# Reading the interface between a minibinder and ureidoglycolate lyase

An arginine projects from a strand of ureidoglycolate lyase from Eubacteriales, placing a positive charge in a site made mostly of loops. This enzyme is the target, and the binder is a helical miniprotein of 90 residues. Every structure and binding outcome here comes from computational prediction, not measurement.

Target sequence: MKKLMVKNILDSDFSVYGRCVNLLSPSSPCIGEKPIRFYRDMMPLGGNETLSLSVTAVEPMKMIVDVLEFHSNTGECFLSLDGDTCICVGAATADPYPQAETLEAFFVPSGTAVYIHPGVWHYAPYPAGEHPIHSLVMLPQRTYANDCYKCELKADEVMELEI

Starting binder: MRRKAEKAFIDFLDAVANGEDNYTVHVRLHDLIKAMQAAGATPAAFGAIYKLYAKLRKASPEELEEFFRPIRSRRARRRYVRRVLRELGL

A model of the two together, with the target as the first chain:
């Protein structure tokens, strides 16, 4: 099985796949002073569509990447509430199948919000440790039904993420 | 429509050329992708735009000058945008 080494998303150029911001160390323009400071405009999320708040709950598991998906009409914002995660992403493709050479893996510290560009291949975040995680997901309502294109990887292209 | 995608692409490039902040440039990128979606673009076309965005985001001031010099004028920038969109199937 192929291995894909993770990189810290905060030390990487993620911009082909999306954006990320460390919400726990904000650096955007600040309104107010201690004890109440508002860091405005950290990351645009797009559209005027009705958003739905969802959660992806993931039990500790071997980090096998055998399915990827994309959304055509929206980006996806997600944030782990309770632990570090790893993700696999792939560049947007013409075919409904990812290009294996564009797949990269990232370690995402808890408290880091991630935005995935429309069309970029991704899947659920994996717990990086031994505890379950709950990842907040912000998407337009019913994206899972109306705008979700899943692909199973060929057996020789299935990968394991490695910290 | 292609015209909306052309305008959004020009607005994106203008934001980069004018040194507007990262948040503003990202808003322009989102608007460009949305206009391309409305014009019937496929994910492959989006990928090409994301590569350009990543390149410009990493670019030194010298690299930005090199990129923008041949498209400094409004006419040249419009011609560039039209050519790229055509190459992407729009």
């Amino acid at each position: 099985m192929k291995k894909l080494m993770v990189k810290n998303i905060l030390d990487s150029d993620f911009s082909v796949y999306g954006r990320c911001v460390n919400l726990l160390s904000p650096s955007s323009p600040c309104i107010g002073e201690k004890p109440i400071r508002f860091y405005r405009d950290m990351m645009p999320l797009g559209g005027n569509e009705t958003l739905s708040l969802s959660v992806t709950a993931v039990e500790p598991m071997k980090m096998i990447v055998d399915v990827l998906e994309f959304h055509s009409n929206t980006g996806e914002c997600f944030l782990s509430l309770d632990g570090d995660t790893c993700i696999c992403v792939g560049a947007a493709t013409a075919d409904p199948y990812p290009q294996a050479e564009t797949l990269e893996a990232f370690f995402v510290p808890s408290g880091t919000a991630v935005y995935i560009h429309p069309g970029v291949w991704h899947y659920a975040p994996y717990p990086a440790g031994e505890h379950p995680i709950h990842s907040l997901v912000m998407l337009p309502q019913r994206t899972y039904a109306n705008d979700c294109y899943k692909c199973e990887l060929k057996a020789d292209e299935v990968m394991e993420l490695e910290i | 429509m292609r015209r909306k995608a052309e305008k959004a692409f020009i607005d994106f490039l203008d934001a980069v050329a004018n040194g507007e902040d990262n948040y503003t440039v990202h808003v322009r990128l989102h608007d460009l992708i949305k206009a391309m979606q409305a014009a019937g673009a496929t994910p492959a076309a989006f990928g090409a735009i994301y590569k350009l965005y990543a390149k410009l985001r990493k670019a030194s001031p010298e690299e930005l000058e090199e990129f923008f010099r041949p498209i400094r004028s409004r006419r040249a920038r419009r011609r560039y945008v039209r050519r790229v969109l055509r190459e992407l199937g729009l």

That arginine is the target's Arg19. In the starting design, binder helix 2 runs past it and along the target loop containing Asp41, Met43 and Pro44. Binder helix 3 faces the target loops around Asp13, Val16, His117 and Pro118. Substitutions always refer to the binder, and each variant is built from, and compared with, the best design so far.

## 1. H26E

Binder His26, on helix 2, hydrogen-bonds to target Arg19 and rests against both it and Pro44. The H26E change is predicted to help binding, and it is carried forward.

Glu26 keeps the same neighbours and forms a salt bridge with Arg19. A negatively charged carboxylate is probably a better partner for arginine than a mostly neutral histidine.

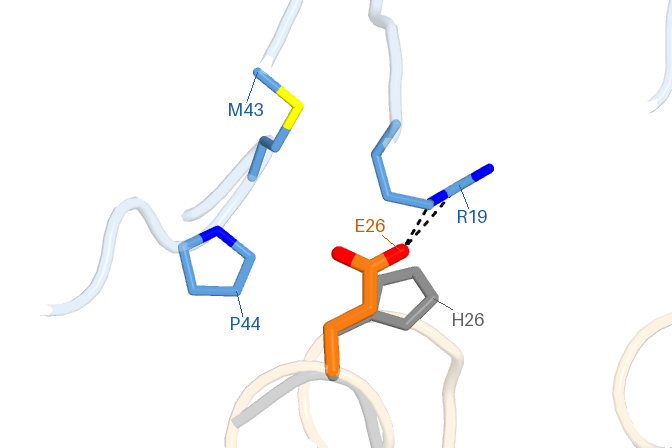
H26E beside target Arg19, Met43 and Pro44, with the old side chain in gray, the new one in orange and target residues in blue. These views use one predicted model apiece and draw its polar contacts as dashes; the text follows the consensus of the predictions, so the two can differ.

## 2. Y23R

Binder Tyr23, also on helix 2, lies against target Asp41, Met43 and Pro44. With Y23R, the binder is predicted to rank far below the best design so far.

Arg23 leaves that patch for target Pro29 and comes close to the positive charge of target Arg40. The binder's His30 and Tyr50 also lose contacts, although its Arg57 gains a salt bridge to target Asp13. Lost ring packing and charge repulsion are the likely costs.

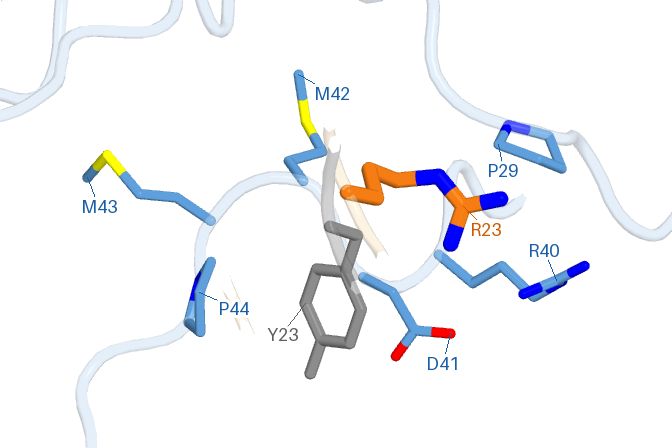
Y23R with target Pro29, Arg40, Asp41, Met43 and Pro44.

## 3. Y50L

On helix 3, binder Tyr50 nestles among target Val16, His117, Pro118 and Val120 and hydrogen-bonds to the Pro118 backbone. The aromatic-to-aliphatic substitution Y50L greatly weakens predicted binding.

Leu50 touches only His117. Leucine is hydrophobic, but it apparently lacks the reach to span this patch, and its side chain cannot form a hydrogen bond.

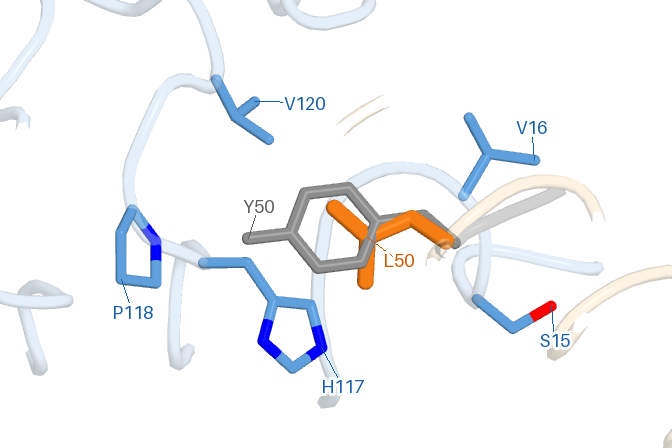
Y50L among target Val16, His117, Pro118 and Val120.

## 4. Y23W+R57S

Binder Tyr23 covers target Asp41, Met43 and Pro44, while binder Arg57, on helix 3, sits near the like charge of target Arg19. What this variant does to modelled binding is reduce it.

Trp23 keeps the tyrosine's partners, and Ser57 makes no lasting contact. With packing retained and a possible repulsion removed, the contacts do not explain the decline, and neither substitution can be blamed alone.

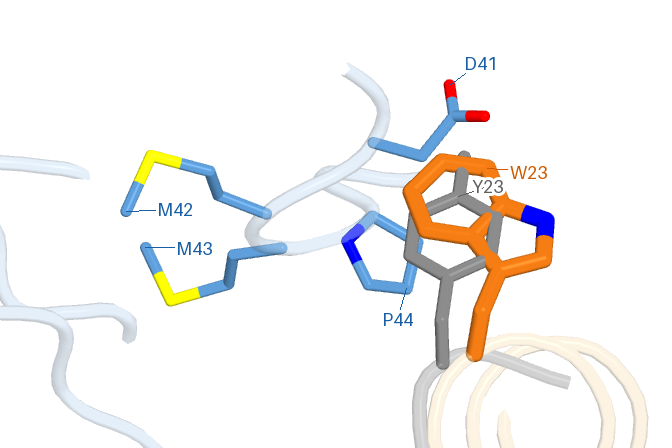
Y23W against target Asp41, Met42, Met43 and Pro44.

## 5. K34I

Binder Lys34, on helix 2, only grazes target Asn48. In the K34I mutant, predicted binding is diminished.

Ile34 just brushes target Asn73. A helical turn away, binder His30 loses its contacts with target Pro44 and its hydrogen bond to Tyr115, so the cost may be indirect: a peripheral substitution can alter how a neighbour sits.

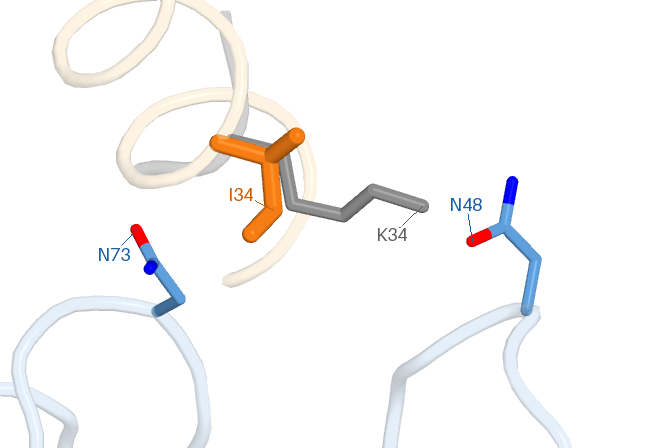
K34I near target Asn48 and Asn73.

## 6. Y23E

Glutamate replaces the binder tyrosine that rests on target Asp41, Met43 and Pro44. Y23E seems to diminish predicted affinity sharply.

Glu23 forms a salt bridge with target Arg40, but it lies against the negatively charged Asp41 and gives up Met43 and Pro44. Both charges have now fared badly here, which suggests that covering the nonpolar patch matters more than pairing with a nearby charge.

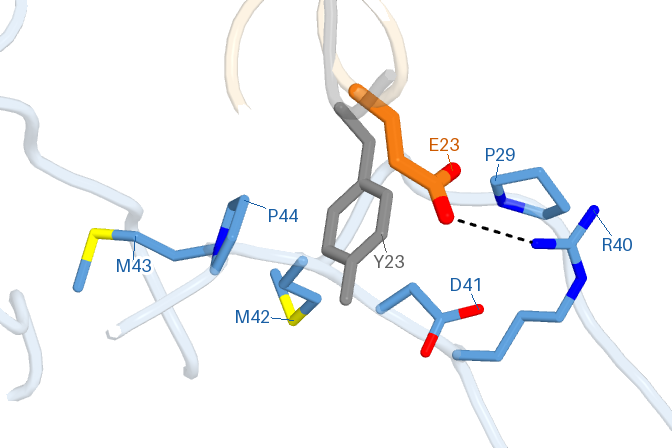
Y23E with target Arg40, Asp41, Met43 and Pro44.

## 7. Q37G

Binder Gln37, on helix 2, hydrogen-bonds to the backbone of target Ser72 in the starting design, but in the best design so far it merely skims Ser72 and Asn73. The Q37G change helps computed binding and is kept alongside H26E.

Gly37 has no persistent target contact, so no new interaction accounts for the gain. Removing a flexible polar side chain may let the surfaces settle together, though glycine usually costs some helix stability.

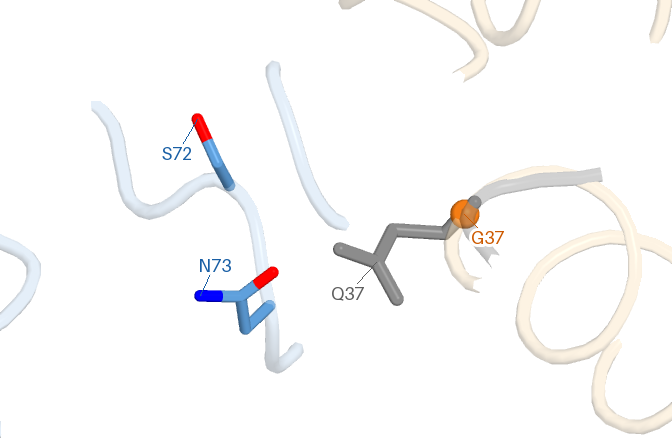
Q37G beside target Ser72 and Asn73.

## 8. H30D+F46W

Binder His30, on helix 2, touches target Pro44, Leu45, Gly46 and Tyr115, with hydrogen bonds to Tyr115 and the Pro44 backbone. Binder Phe46, on helix 3, meets target Pro118. With H30D+F46W, the binder is expected to rank above the best design so far, and both substitutions are carried forward.

Asp30 forms a salt bridge with target Arg19 and still touches Gly46, while binder Trp46 spreads over target Ser72, Pro118 and Gly119. Binder Tyr50 gains contact with target Ala92, and binder Arg57 is no longer close to Arg19. Charge pairing and a broader ring are both plausible benefits, but their contributions cannot be separated.

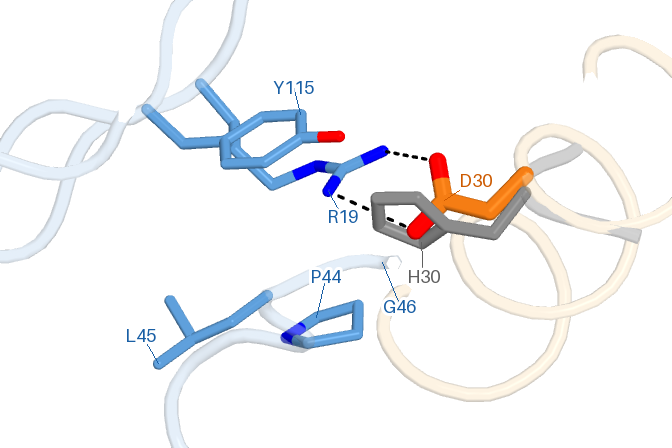
H30D with target Arg19, Pro44, Leu45, Gly46 and Tyr115.

## 9. Y50S

Binder Tyr50 now contacts target Val16, Ala92, His117 and Val120 and still hydrogen-bonds to the Pro118 backbone. The large-to-small substitution Y50S weakens predicted binding.

Ser50 hydrogen-bonds to His117. Binder Asp30 gains a hydrogen bond to the backbone of target Gly46, and binder Ala54 reaches target Val16. These additions apparently cannot make up for the missing ring.

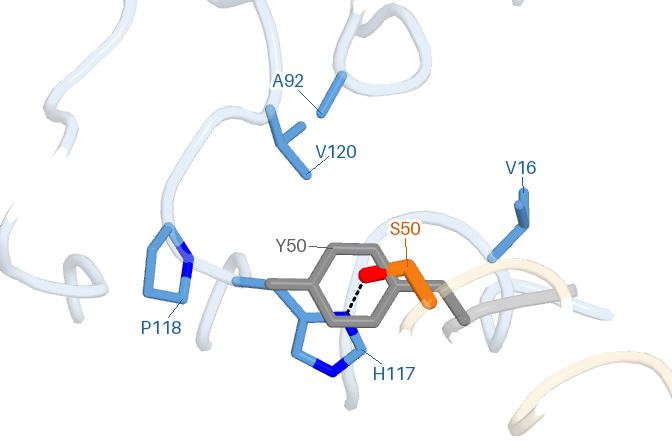
Y50S among target Val16, Ala92, His117, Pro118 and Val120.

## 10. E26Y+K34N

Binder Glu26 pairs with target Arg19 and touches Pro44, while binder Lys34 has marginal contact with target Asn48. The predicted effect of this variant is to reduce binding.

Tyr26 stays against Arg19 and Pro44 without the salt bridge, Asn34 grazes target Gly47, and binder Tyr50 loses target Ala92. The missing charge pair is a reasonable suspect, but replacing Lys34 was also costly in variant 5.

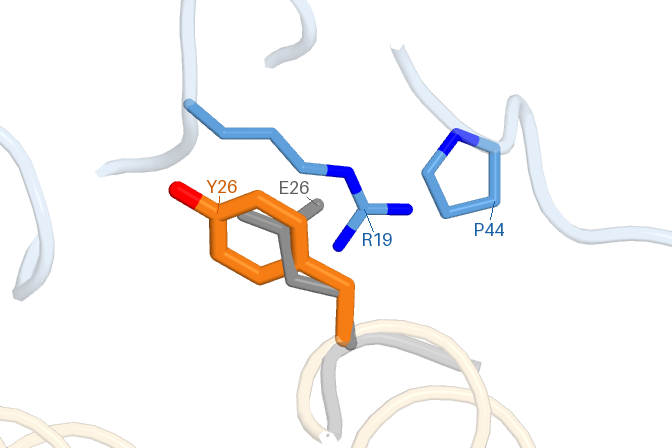
E26Y beside target Arg19 and Pro44.

## 11. L29Y

Binder Leu29, on helix 2, lies just within reach of target Arg19 and His117. For the L29Y mutant, modelled binding is diminished.

Tyr29 and binder Ile33 both settle against His117, and binder Asp30 gains a hydrogen bond to the backbone of target Gly46. However, binder Trp46 loses target Gly119. The added bulk may disturb the neighbouring fit, and new contacts alone do not guarantee improvement.

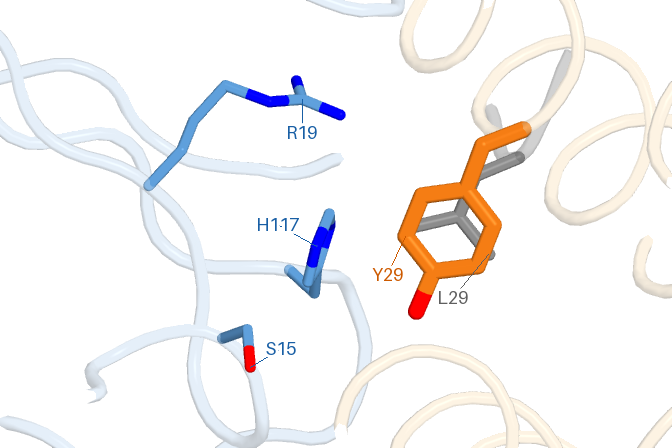
L29Y near target Ser15, Arg19 and His117.

## 12. Y23V+A54L

Binder Tyr23 lies across target Asp41, Met43 and Pro44, and binder Ala54, on helix 3, sits against target Ser15. Y23V+A54L appears to diminish predicted affinity greatly.

The binder cannot be placed reliably on the target, so there are no new contacts to interpret. Valine may be too short to replace the ring, leucine may be too large for the alanine's space, or both.

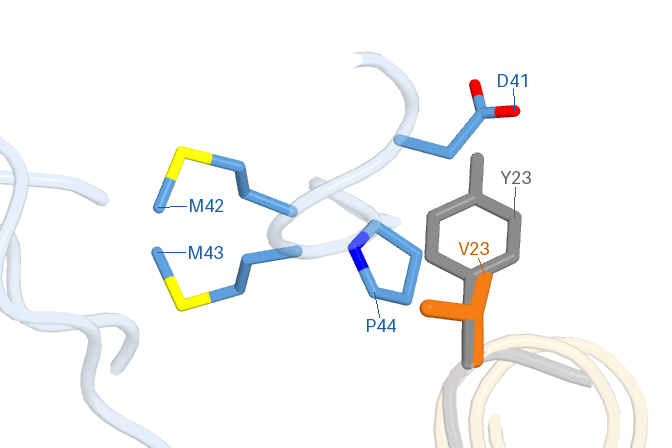
Y23V, with the variant laid onto the earlier design's pose, beside target Asp41, Met42, Met43 and Pro44.

## 13. K58R

Binder Lys58, on helix 3, touches target Asp13 and forms a salt bridge with it. The K58R change is about neutral for predicted binding, so lysine stays.

Arg58 reproduces both interactions. This position probably responds more to positive charge than to the shape of the group carrying it.

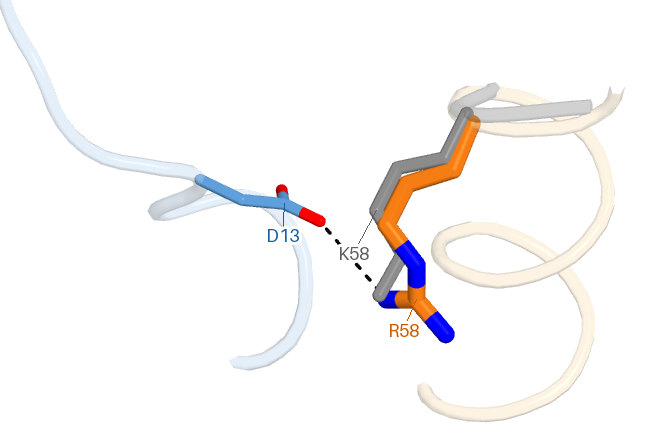
K58R beside target Asp13.

## 14. E26V+Y50W

Binder Glu26 pairs with target Arg19, while binder Tyr50 spans target Val16, Ala92, His117 and Val120 and bonds to the Pro118 backbone. With E26V+Y50W, the binder is predicted to fall far below the best design so far.

Val26 touches target Arg19 and Pro44 but has no charge to offer. Trp50 contacts His117 and Pro118 and keeps the hydrogen bond, yet loses Val16, Ala92 and Val120.

The changes spread: binder Tyr23 loses target Met43 and Pro44, and binder Val27 loses Pro44, despite new contacts made by the binder's Tyr23, Asp30 and Trp46. This suggests a shifted fit, which either substitution could cause.

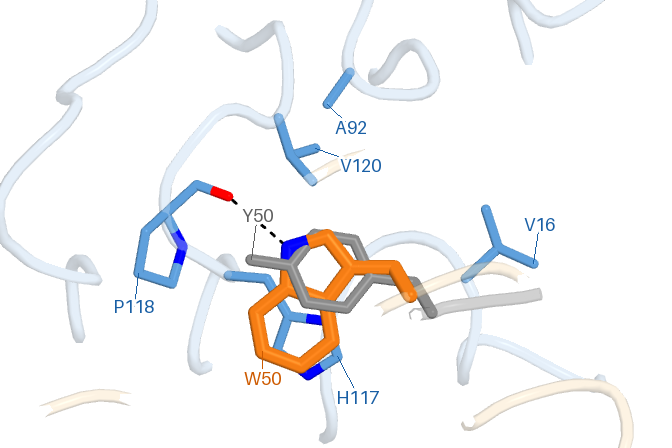
Y50W among target Val16, Ala92, His117, Pro118 and Val120.

## 15. V27T

Binder Val27, on helix 2, leans on target Pro44. The similarly sized substitution V27T leaves predicted binding essentially as it is, and valine is retained.

Thr27 makes only glancing contact with Pro44. Loosening this contact has little apparent cost, so it is probably a minor part of the interface.

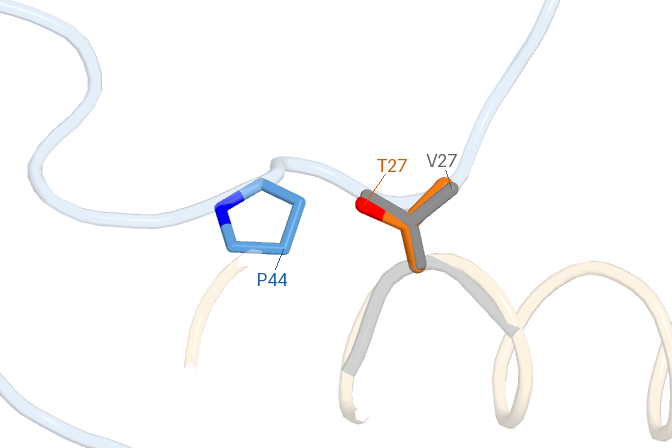
V27T next to target Pro44.

## 16. Y50Q+R57L

Binder Tyr50 occupies the patch of target Val16, Ala92, His117 and Val120 and bonds to the Pro118 backbone, whereas binder Arg57 scarcely reaches target Ser15. What this variant does to computed binding is reduce it severely.

Gln50 keeps His117 and the hydrogen bond but loses the other partners. Leu57 remains marginal, and binder Ala54 gains target Val16. R57L may contribute, but the result fits the idea that a hydrogen bond at position 50 is insufficient without tyrosine's packing.

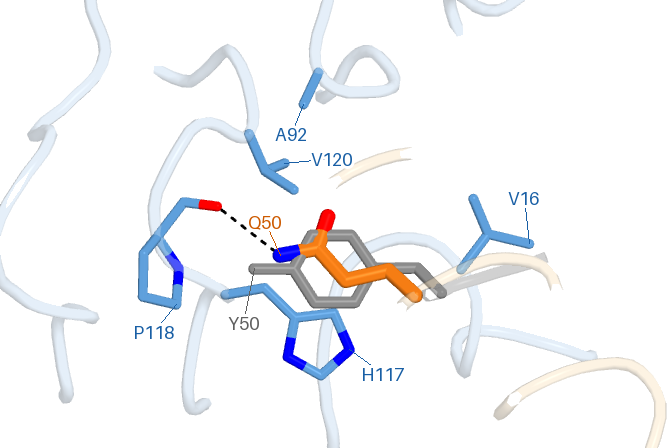
Y50Q among target Val16, Ala92, His117, Pro118 and Val120.

## 17. A44W+A54Y

On binder helix 3, Ala44 touches target Ala94 and Ala54 touches target Ser15. In this double mutant, predicted binding is greatly diminished.

Trp44 still meets Ala94, while Tyr54 lies against target Asp13 and Val16. Binder Arg57 takes over the Asp13 salt bridge from Lys58, and binder Tyr50 loses target Ala92. One or both large rings may push the helix out of its close fit.

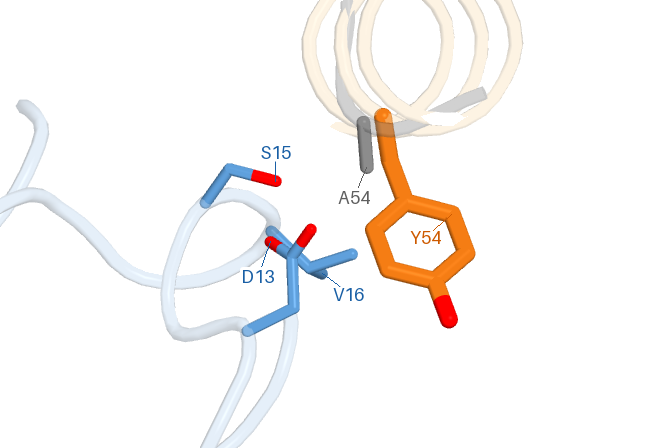
A54Y with target Asp13, Ser15 and Val16.

## What this target wants from a binder

The best design overall is variant 8, which carries H26E+H30D+Q37G+F46W. It is predicted to bind far better than the starting design, and its interface is modelled with confidence.

Final binder: MRRKAEKAFIDFLDAVANGEDNYTVEVRLDDLIKAMGAAGATPAAWGAIYKLYAKLRKASPEELEEFFRPIRSRRARRRYVRRVLRELGL

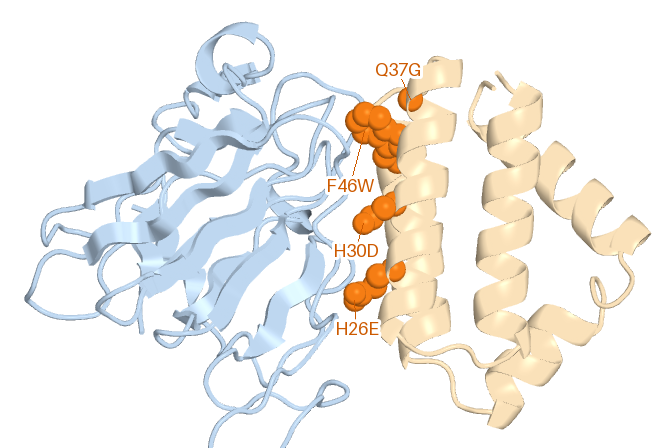
The final complex, with the target in pale blue, the binder in pale orange and the side chains that differ from the start as orange spheres.

The predictions favor acidic side chains at binder positions 26 and 30, facing target Arg19, and either lysine or arginine at position 58, facing target Asp13. They also favor tryptophan at binder position 46, over target Pro118, although its benefit is seen only together with Asp30. Glycine is preferred to glutamine at binder position 37, and position 27 accepts valine or threonine.

The binder's tyrosines appear to carry much of the packing. Tyr23 covers target Met43 and Pro44, while Tyr50 combines broad contact around target Val16, His117 and Val120 with a hydrogen bond to the Pro118 backbone. Every variant that replaces either one fares worse, even those using tryptophan.

On the binder, the predictions argue against a charge at position 23, a smaller side chain at 50, tyrosine at 29 and isoleucine at 34. Less directly, through paired substitutions, they also discourage removing the acid at 26 or enlarging the alanines at 44 and 54.